The chemical problem at this site is a mostly helical surface on which greasy side chains sit among acidic and basic ones, so a binder has to cover the first while giving the second suitable partners. The target is a DNA-binding helix-turn-helix protein from the Terrabacteria group, and the binder is an antibody Fv.

Target sequence: MDDLDRYIAEQMKDPAFREEHERTRLEFALTELLITARMEQDLTQKELAEKSGVRQSNISRIEKGQAVPSLVTLDKIAKALGKEVQVSFV

Starting design, heavy and light variable domains: VH: EVQLVESGGGVVQPGGSLRLSCVASGFTYSNPRMNWVRQAPGKGLEWVAFVIKLFNLQYYAESVRGRFTISRDDSKNTVFLQMDSLRPEDTAIYYCAKTAAFYPRGGFVSFIAHWGQGTLVTVSS VL: QSALTQPASVSGSPGQSITISCTGTTSDIEDADIGSWYQQHPGKAPKAIIFDVSKRPSGISNRFSGSKFGNTASLTISGLQAEDEADYYCAATNEFMITLFGGGTKVTVL

Backbone model:
């Protein structure tokens, strides 16, 4: 267990932190996917903005976890990355 | 109790090759970003390369691009750094390093949570 | 040659407080990208002492504190002790998740 994992585990003892962490789980997974997919294409945030038609500042906020993309925005980004969004319940 | 153990360092002539290994233990291997960071004698830290499990994504510092190859073998919890066309300026202690990351409210958090003890590479002319 | 500028050295007497600055030189790190600090004793591997600007990993003394204003991060060591004599590196993560280290600051305890 690394030091970040220990920090998170200690913070999870706080009910408020735990609730917020669980509430944002989907956003966390999506953000990580978007950053990594952009990097796979060797694109800067500016280049992705140009390809997707999404403002660079919006891409930056999304990748920093400071904004949640709309479905339209997500679709634009995915298509610019040569990907398609697929949704399912598990 | 995360442990990272590097091996494979040694002395080589310019133009030679070495392969470094980093065996990891004490964490769920399903993650993450594994790095090589080097430190020339008396100098600061320099990031060299990482590999991310997602998409098997590899990134390199410009100073080593085209000469070094990072790879991973998840069945052995091992990360490798193949170093070809070595130059005297590649002389350094090479550390295996594990990045930890999460997305708390307010932004992305990423830092190097664990470091191995390093393996010395000397490229003598 | 680093996008992060640190002083080469800082010194202090036992019991005093010292502060190490770390300033970004590009707009890419302006928004809190400087978020971690590493301590390295001679002959040892680096160790993380601060992450996410001001958080301490488990086992790190509360004498170490971090802060950030604009594109300048600061590491403060209060109650300076002999074992604090080491090299200290700030780090930022760029948009490609690459770690950029500062040049390092040697802390001397007088």
């Amino acid at each position: 267990m690394d030091d970040l994992d220990r920090y998170i585990a200690e913070q999870m003892k706080d009910p408020a932190f735990r609730e917020e962490h669980e509430r944002t789980r989907l956003e966390f997974a999506l953000t990580e996917l978007l950053i990594t997919a952009r990097m796979e294409q060797d694109l800067t945030q500016k280049e992705l903005a140009e390809k997707s038609g999404v403002r660079q500042s919006n891409i930056s906020r999304i990748e920093k976890g400071q904004a949640v993309p709309s479905l339209v925005t997500l679709d634009k980004i995915a298509k610019a990355l040569g990907k398609e969004v697929q949704v399912s319940f598990v | 109790e995360v442990q990272l153990v590097e091996s494979g360092g040694g002395v080589v002539q310019p133009g030679g090759s070495l392969r470094l290994s980093c065996v990891a233990s004490g964490f769920t291997y399903s993650n993450p970003r594994m790095n090589w960071v080097r430190q020339a004698p008396g100098k600061g830290l320099e990031w060299v390369a990482f590999v991310i499990k997602l998409f098997n994504l590899q990134y390199y510092a410009e100073s080593v691009r085209g000469r070094f190859t990072i790879s991973r073998d998840d069945s052995k919890n091992t990360v490798f750094l193949q170093m070809d066309s070595l130059r005297p300026e590649d002389t350094a202690i090479y550390y295996c390093a594990k990045t930890a990351a999460f997305y708390p409210r307010g932004g992305f958090v990423s830092f190097i949570a664990h470091w191995g003890q390093g393996t010395l590479v000397t490229v003598s002319s | 040659q680093s996008a992060l500028t640190q002083p080469a050295s800082v010194s202090g007497s036992p019991g005093q407080s010292i502060t190490i600055s770390c300033t970004g030189t590009t707009s890419d790190i302006e928004d809190a990208d400087i978020g971690s600090w590493y301590q390295q004793h001679p002959g040892k591997a680096p160790k993380a002492i601060i992450f996410d600007v001001s958080k301490r990993p488990s086992g790190i003394s509360n004498r170490f504190s971090g802060s950030k204003f604009g594109n300048t991060a600061s590491l403060t060591i209060s109650g300076l002790q002999a074992e604090d004599e080491a090299d200290y590196y700030c780090a930022a993560t760029n948009e490609f998740m690459i770690t950029l280290f500062g040049g390092g600051t040697k802390v001397t305890v007088l």

Residues marked heavy or light belong to the binder, numbered sequentially along each chain; all others belong to the target. The structures are predictions, and the effect of each sequence change was inferred from how a structure model scored the interface; nothing was measured.

In the starting model, the second heavy-chain loop (CDR-H2) covered L33, T36 and M39 with heavy F50, L54, F55 and L57. The long third loop (CDR-H3) reached L4, E20 and F28, and placed heavy K98 in a salt bridge with D2. From the light chain, F51 covered L4 and Y7, while E95 paired with R38. Each candidate below was compared with the working design of that moment.

The first candidate carried the substitution heavy F50S, in CDR-H2. It was far inferior by the score, and the working design stayed as it was. Heavy F50 had packed against M39, whereas the serine could not be placed with confidence. A plausible reason is that serine is too small and polar to replace an aromatic ring against methionine.

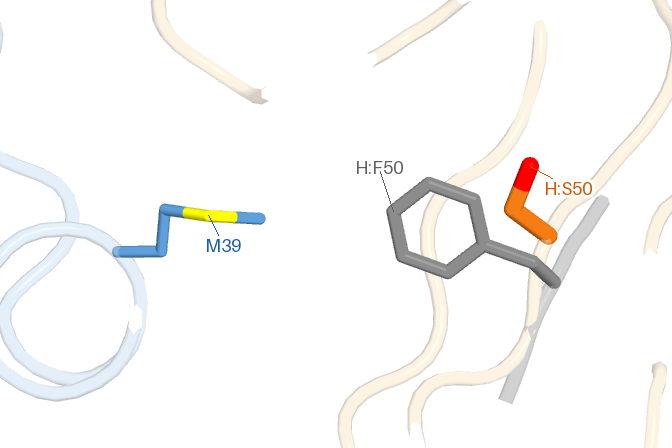
Heavy F50S beside target residue M39, with the old side chain in gray, the new one in orange and the target in blue. Each close-up shows one of several predicted models, with close polar atoms joined by dashes; the text counts only contacts that most of the models share.

Heavy R105W, in CDR-H3, came next. This candidate was superior by the score and became the working design. The arginine had packed only on E20; the tryptophan kept that contact and added A16 and F17, and heavy F108 gained contact with I35. The likely benefit is the larger aromatic surface laid over a partly greasy patch of the target.

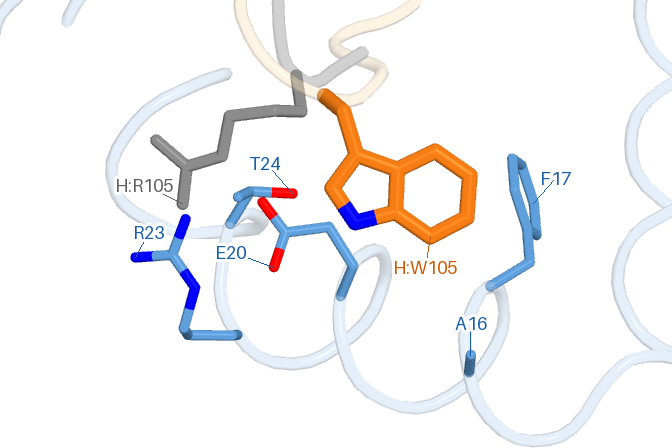
Heavy R105W with target residues A16, F17, E20, R23 and T24.

The next candidate combined heavy W105S/light F96N, the second substitution lying in CDR-L3. By the model it was less likely to bind, and neither change was kept. Heavy S105 held no stable contact, so A16, F17 and E20 lost their tryptophan partner. Light F96 had packed on L43 and T44; the asparagine instead hydrogen-bonded to R38 and packed on M39. Serine offers little surface for F17, which may explain the result, but the pair cannot be separated here.

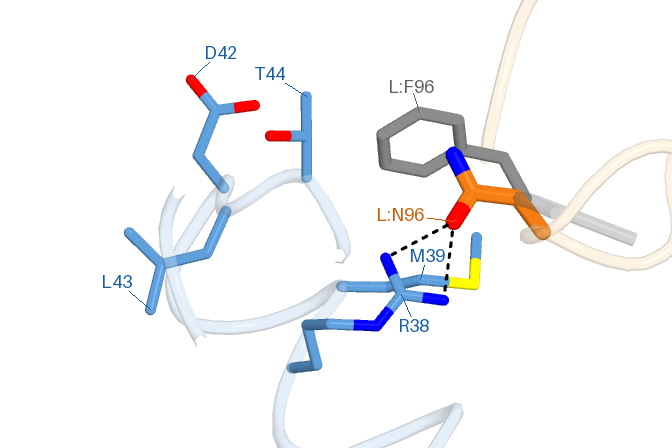
Light F96N with target residues R38, M39, D42, L43 and T44.

Heavy T28Y/G107L placed one substitution in CDR-H1 and the other in CDR-H3. The candidate was inferior by the score and was set aside. Heavy T28 had packed on D5, a contact the tyrosine did not keep, while position 107 stayed at the margin of the interface, near K64, with either residue. The salt bridge between heavy K98 and D2 also disappeared, as did the contact of heavy W105 with A16. The added bulk may have disturbed these neighbors without earning contacts of its own, though the share of each substitution is unknown.

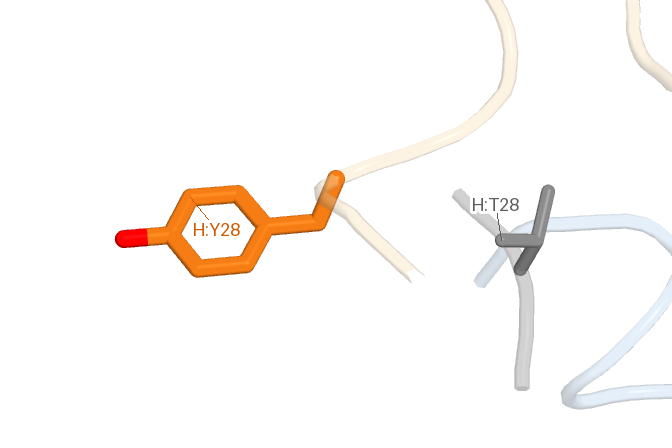
Heavy T28Y, with the old binder laid onto the new pose and no target residue close enough to be drawn.

Heavy G107Y was then tested alone. Less likely to bind, by the model, it left the working design unchanged. The glycine had lain only loosely against K64 and G65, and the tyrosine lay just as loosely near K64 and Q66. Heavy F102 gained F17, but heavy V2 lost M1 and heavy A113 lost D2. As far as the contacts show, a large side chain here was bulk without a firm partner.

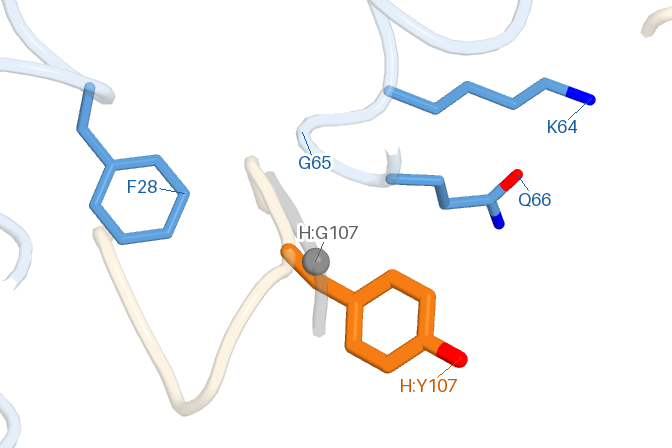
Heavy G107Y with target residues F28, K64, G65 and Q66.

On the light chain, the candidate F51G changed a framework residue that faces the target. It scored as inferior and was not carried forward. Light F51 had packed on L4 and Y7, and the glycine touched neither. Heavy F111 lost L4 as well, and heavy W105 lost A16. The simplest inference is that glycine, having no side chain, left this greasy patch of the target uncovered.

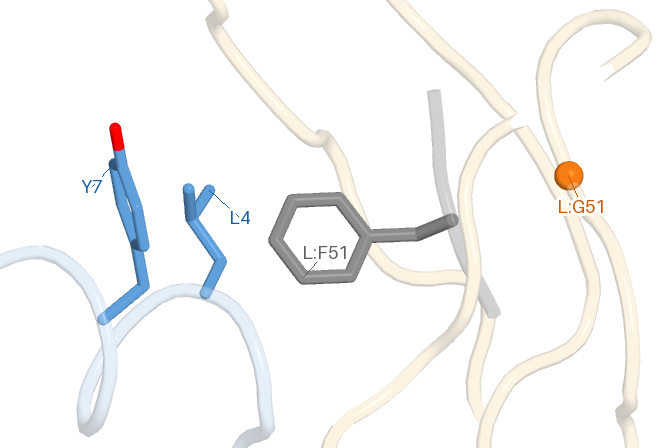
Light F51G with target residues L4 and Y7.

Heavy W105H/light E95F altered both third loops at once. The candidate was far less likely to bind, by the model, and the working design was retained. Heavy W105 had covered A16, F17 and E20. Light E95 had formed a salt bridge with R38, and its side chain had also hydrogen-bonded to the backbone of Q45. Neither replacement was positioned reliably. Phenylalanine cannot offer R38 a negative charge, which fits the outcome, but the loss of the tryptophan may have counted just as much.

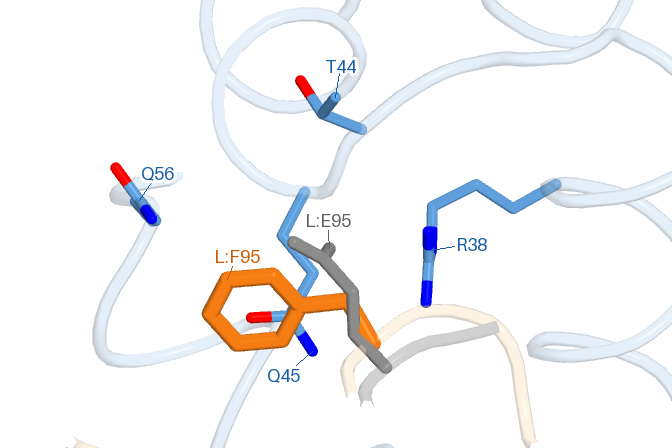
Light E95F with target residues R38, T44, Q45 and Q56.

In the heavy chain, I52Y/A101R joined a CDR-H2 substitution to one in CDR-H3. The candidate was superior by the score, and both changes entered the working design. Heavy I52 had packed on T36; the tyrosine hydrogen-bonded to E32 and packed on it. Heavy A101 had touched only F28. The arginine kept that contact and added a salt bridge with E32, a hydrogen bond to T31 and another to the backbone of E63. Placing positive charge beside an acidic residue probably helped, although the two substitutions were not tested apart.

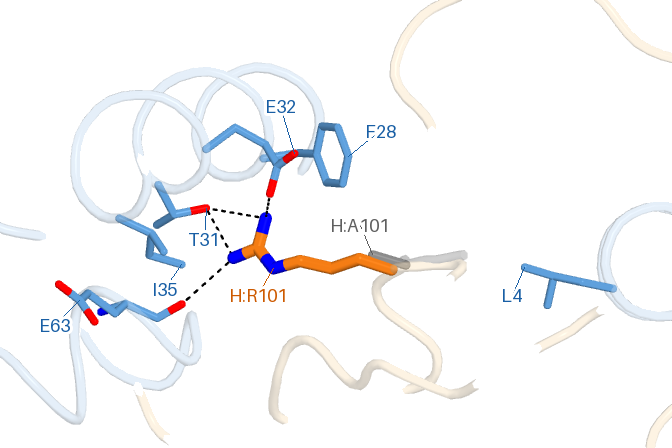
Heavy A101R with target residues L4, F28, T31, E32, I35 and E63.

Heavy Y103R/light F96L again touched both third loops. By the score this candidate was far inferior, and it was dropped. Heavy Y103 had packed on E20 and T24. The arginine kept T24, made a salt bridge with E20 and hydrogen-bonded to the backbone of G65, but it also sat close to R23. Light L96 kept M39 and lost L43 and T44. Repulsion between heavy R103 and R23 is one possible cause, and the light-chain change may have contributed.

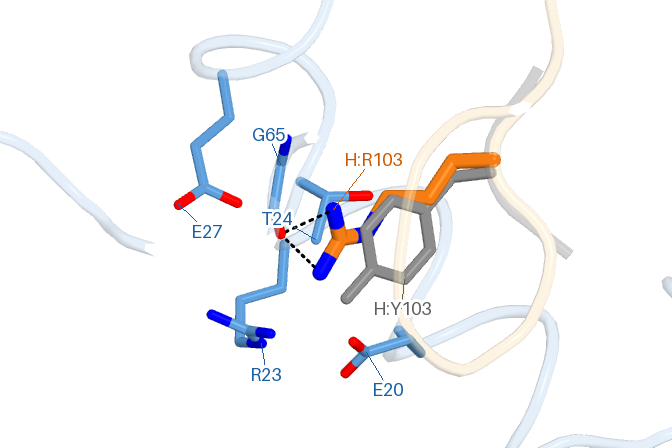
Heavy Y103R with target residues E20, R23, T24, E27 and G65.

The candidate heavy A100W/light E95T was less likely to bind, by the model, so the working design stood. Heavy A100 had packed on L4; the tryptophan kept L4, added Y7 and D3, and hydrogen-bonded to D3. Light T95 retained its backbone hydrogen bond to R38 but lost the salt bridge with that residue and the side-chain bond to the backbone of Q45. Threonine carries no charge to match R38, and this could outweigh what the tryptophan gained, though the pairing leaves the matter open.

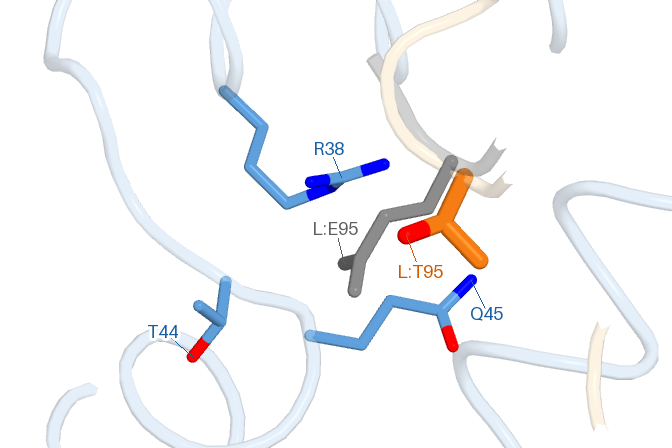
Light E95T with target residues R38, T44 and Q45.

Heavy F108P/light F51Y followed. The candidate was far inferior by the score, and neither substitution was kept. Heavy F108 had packed on E27, F28, K64 and G65 and had shared a backbone-to-backbone hydrogen bond with K64; the proline kept only packing on K64. Light Y51 held no lasting contact with the target, where the phenylalanine had packed on Y7. Heavy R101 also lost its hydrogen bonds to T31 and E63. Proline is smaller than phenylalanine and not aromatic, which probably mattered, but the light-chain change may share the blame.

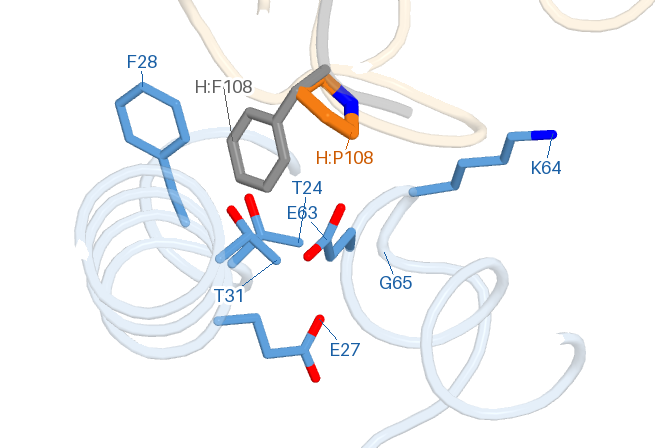
Heavy F108P with target residues T24, E27, F28, T31, E63, K64 and G65.

Heavy L57P changed a single CDR-H2 residue. The model judged the candidate less likely to bind, and the leucine remained. Heavy L57 had packed on T36, M39 and E40; the proline kept the first two and lost E40, while heavy Y52 gained T36. So small a shift in contacts does not fully explain the result, though proline's smaller greasy surface may be part of it.

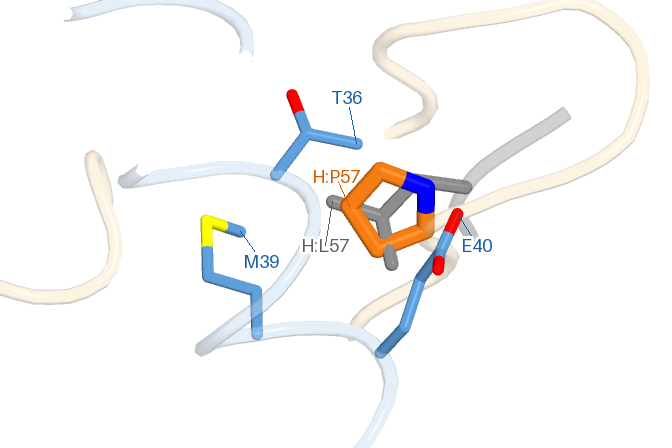
Heavy L57P with target residues T36, M39 and E40.

With heavy Y103F, the only change was the removal of a hydroxyl group in CDR-H3. The candidate was inferior by the score and was not adopted. Heavy Y103 had packed on both E20 and T24, and the phenylalanine kept only T24. Heavy F108 gained T31, evidently without making up the difference. The inference is that a polar edge on the ring suits the neighborhood of charged E20 better than a purely greasy one.

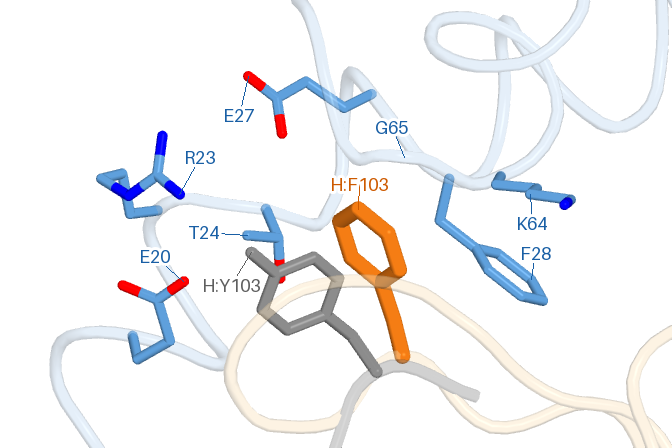
Heavy Y103F with target residues E20, R23, T24, E27, F28, K64 and G65.

Heavy R33K, in CDR-H1, exchanged one positively charged residue for another. It was less likely to bind, by the model, and the arginine was kept. Heavy R33 had formed a salt bridge with E32, and the lysine held no stable contact. Heavy Y52 lost its packing on E32, and heavy E1 lost a salt bridge with R6. Since the charge was unchanged, the larger head group of arginine may be what E32 requires.

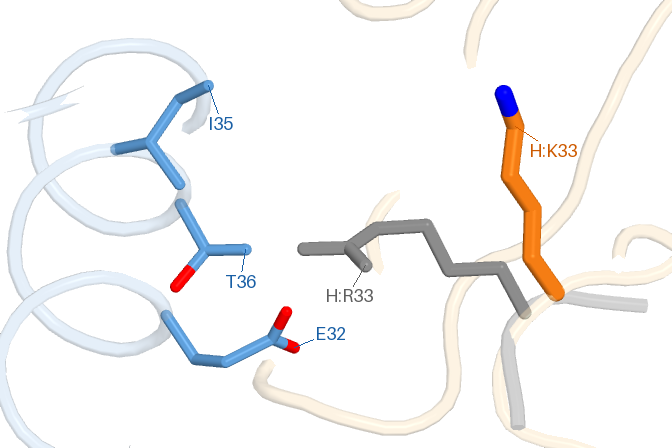
Heavy R33K with target residues E32, I35 and T36.

Heavy P104A/light F96N brought asparagine back to light position 96, this time beside a CDR-H3 change. The candidate was superior by the score and replaced the working design. Heavy P104 had only grazed F17, and the alanine made no steady contact. Light N96 exchanged packing on L43 and T44 for a hydrogen bond to R38, keeping M39. Heavy Y103 gained F17 and H21, while heavy A100 lost L4. A polar side chain suits charged R38, a likely but unproven source of the gain, since heavy P104A was never tested alone.

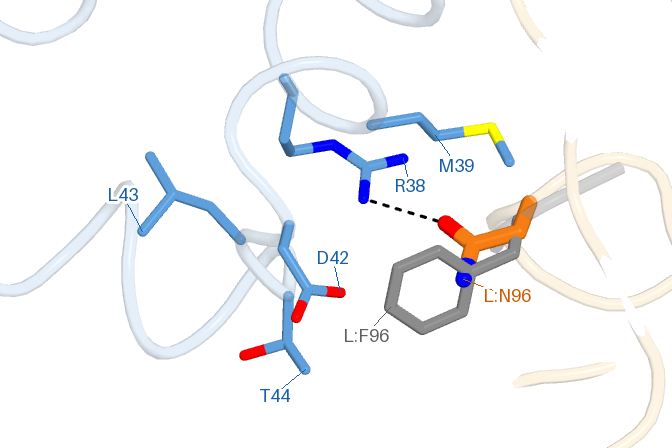
Light F96N with target residues R38, M39, D42, L43 and T44.

That last candidate was the best overall, far superior to the starting design by the score. It carries heavy I52Y, A101R, P104A and R105W together with light F96N.

Final design, heavy and light variable domains: VH: EVQLVESGGGVVQPGGSLRLSCVASGFTYSNPRMNWVRQAPGKGLEWVAFVYKLFNLQYYAESVRGRFTISRDDSKNTVFLQMDSLRPEDTAIYYCAKTARFYAWGGFVSFIAHWGQGTLVTVSS VL: QSALTQPASVSGSPGQSITISCTGTTSDIEDADIGSWYQQHPGKAPKAIIFDVSKRPSGISNRFSGSKFGNTASLTISGLQAEDEADYYCAATNENMITLFGGGTKVTVL

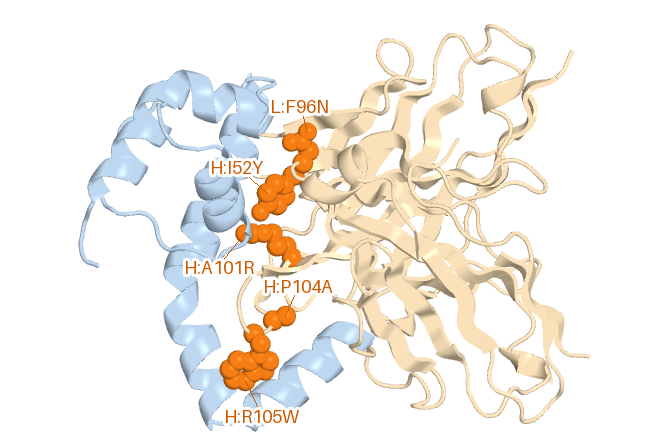
The whole final complex, with the target in pale blue, the binder in pale orange and the side chains that differ from the start shown as orange spheres.

Taken together, the predictions favor a binder that covers the greasy parts of this target with large side chains and answers its charges with specific partners. Against M39, heavy position 50 wants an aromatic ring rather than a small polar residue, and leucine is preferred to proline at heavy 57. Around A16, F17 and E20, tryptophan at heavy 105 improved on arginine; serine and histidine accompanied poorer results, but each came with a second change. Heavy 103 favors tyrosine, since losing the hydroxyl alone was unfavorable and arginine, tested in a pair, brought a like charge near R23.

E32 is best met by arginine at heavy 33, where lysine fell short, and the model also favored heavy Y52 and R101 around it, as a pair. Light 51 should stay phenylalanine to cover L4 and Y7: glycine was worse alone, and tyrosine was worse in combination. Heavy F108, which spans T24 to G65 in the final model, also appears worth keeping, though proline was tried only alongside another change. For R38, glutamate at light 95 seems valuable, with the same reservation. Asparagine at light 96 appeared in one poorer and one better pair, so its value probably depends on its surroundings, including an intact heavy W105. Finally, bulk at heavy 107 is best avoided, because tyrosine there found no firm partner and scored worse on its own.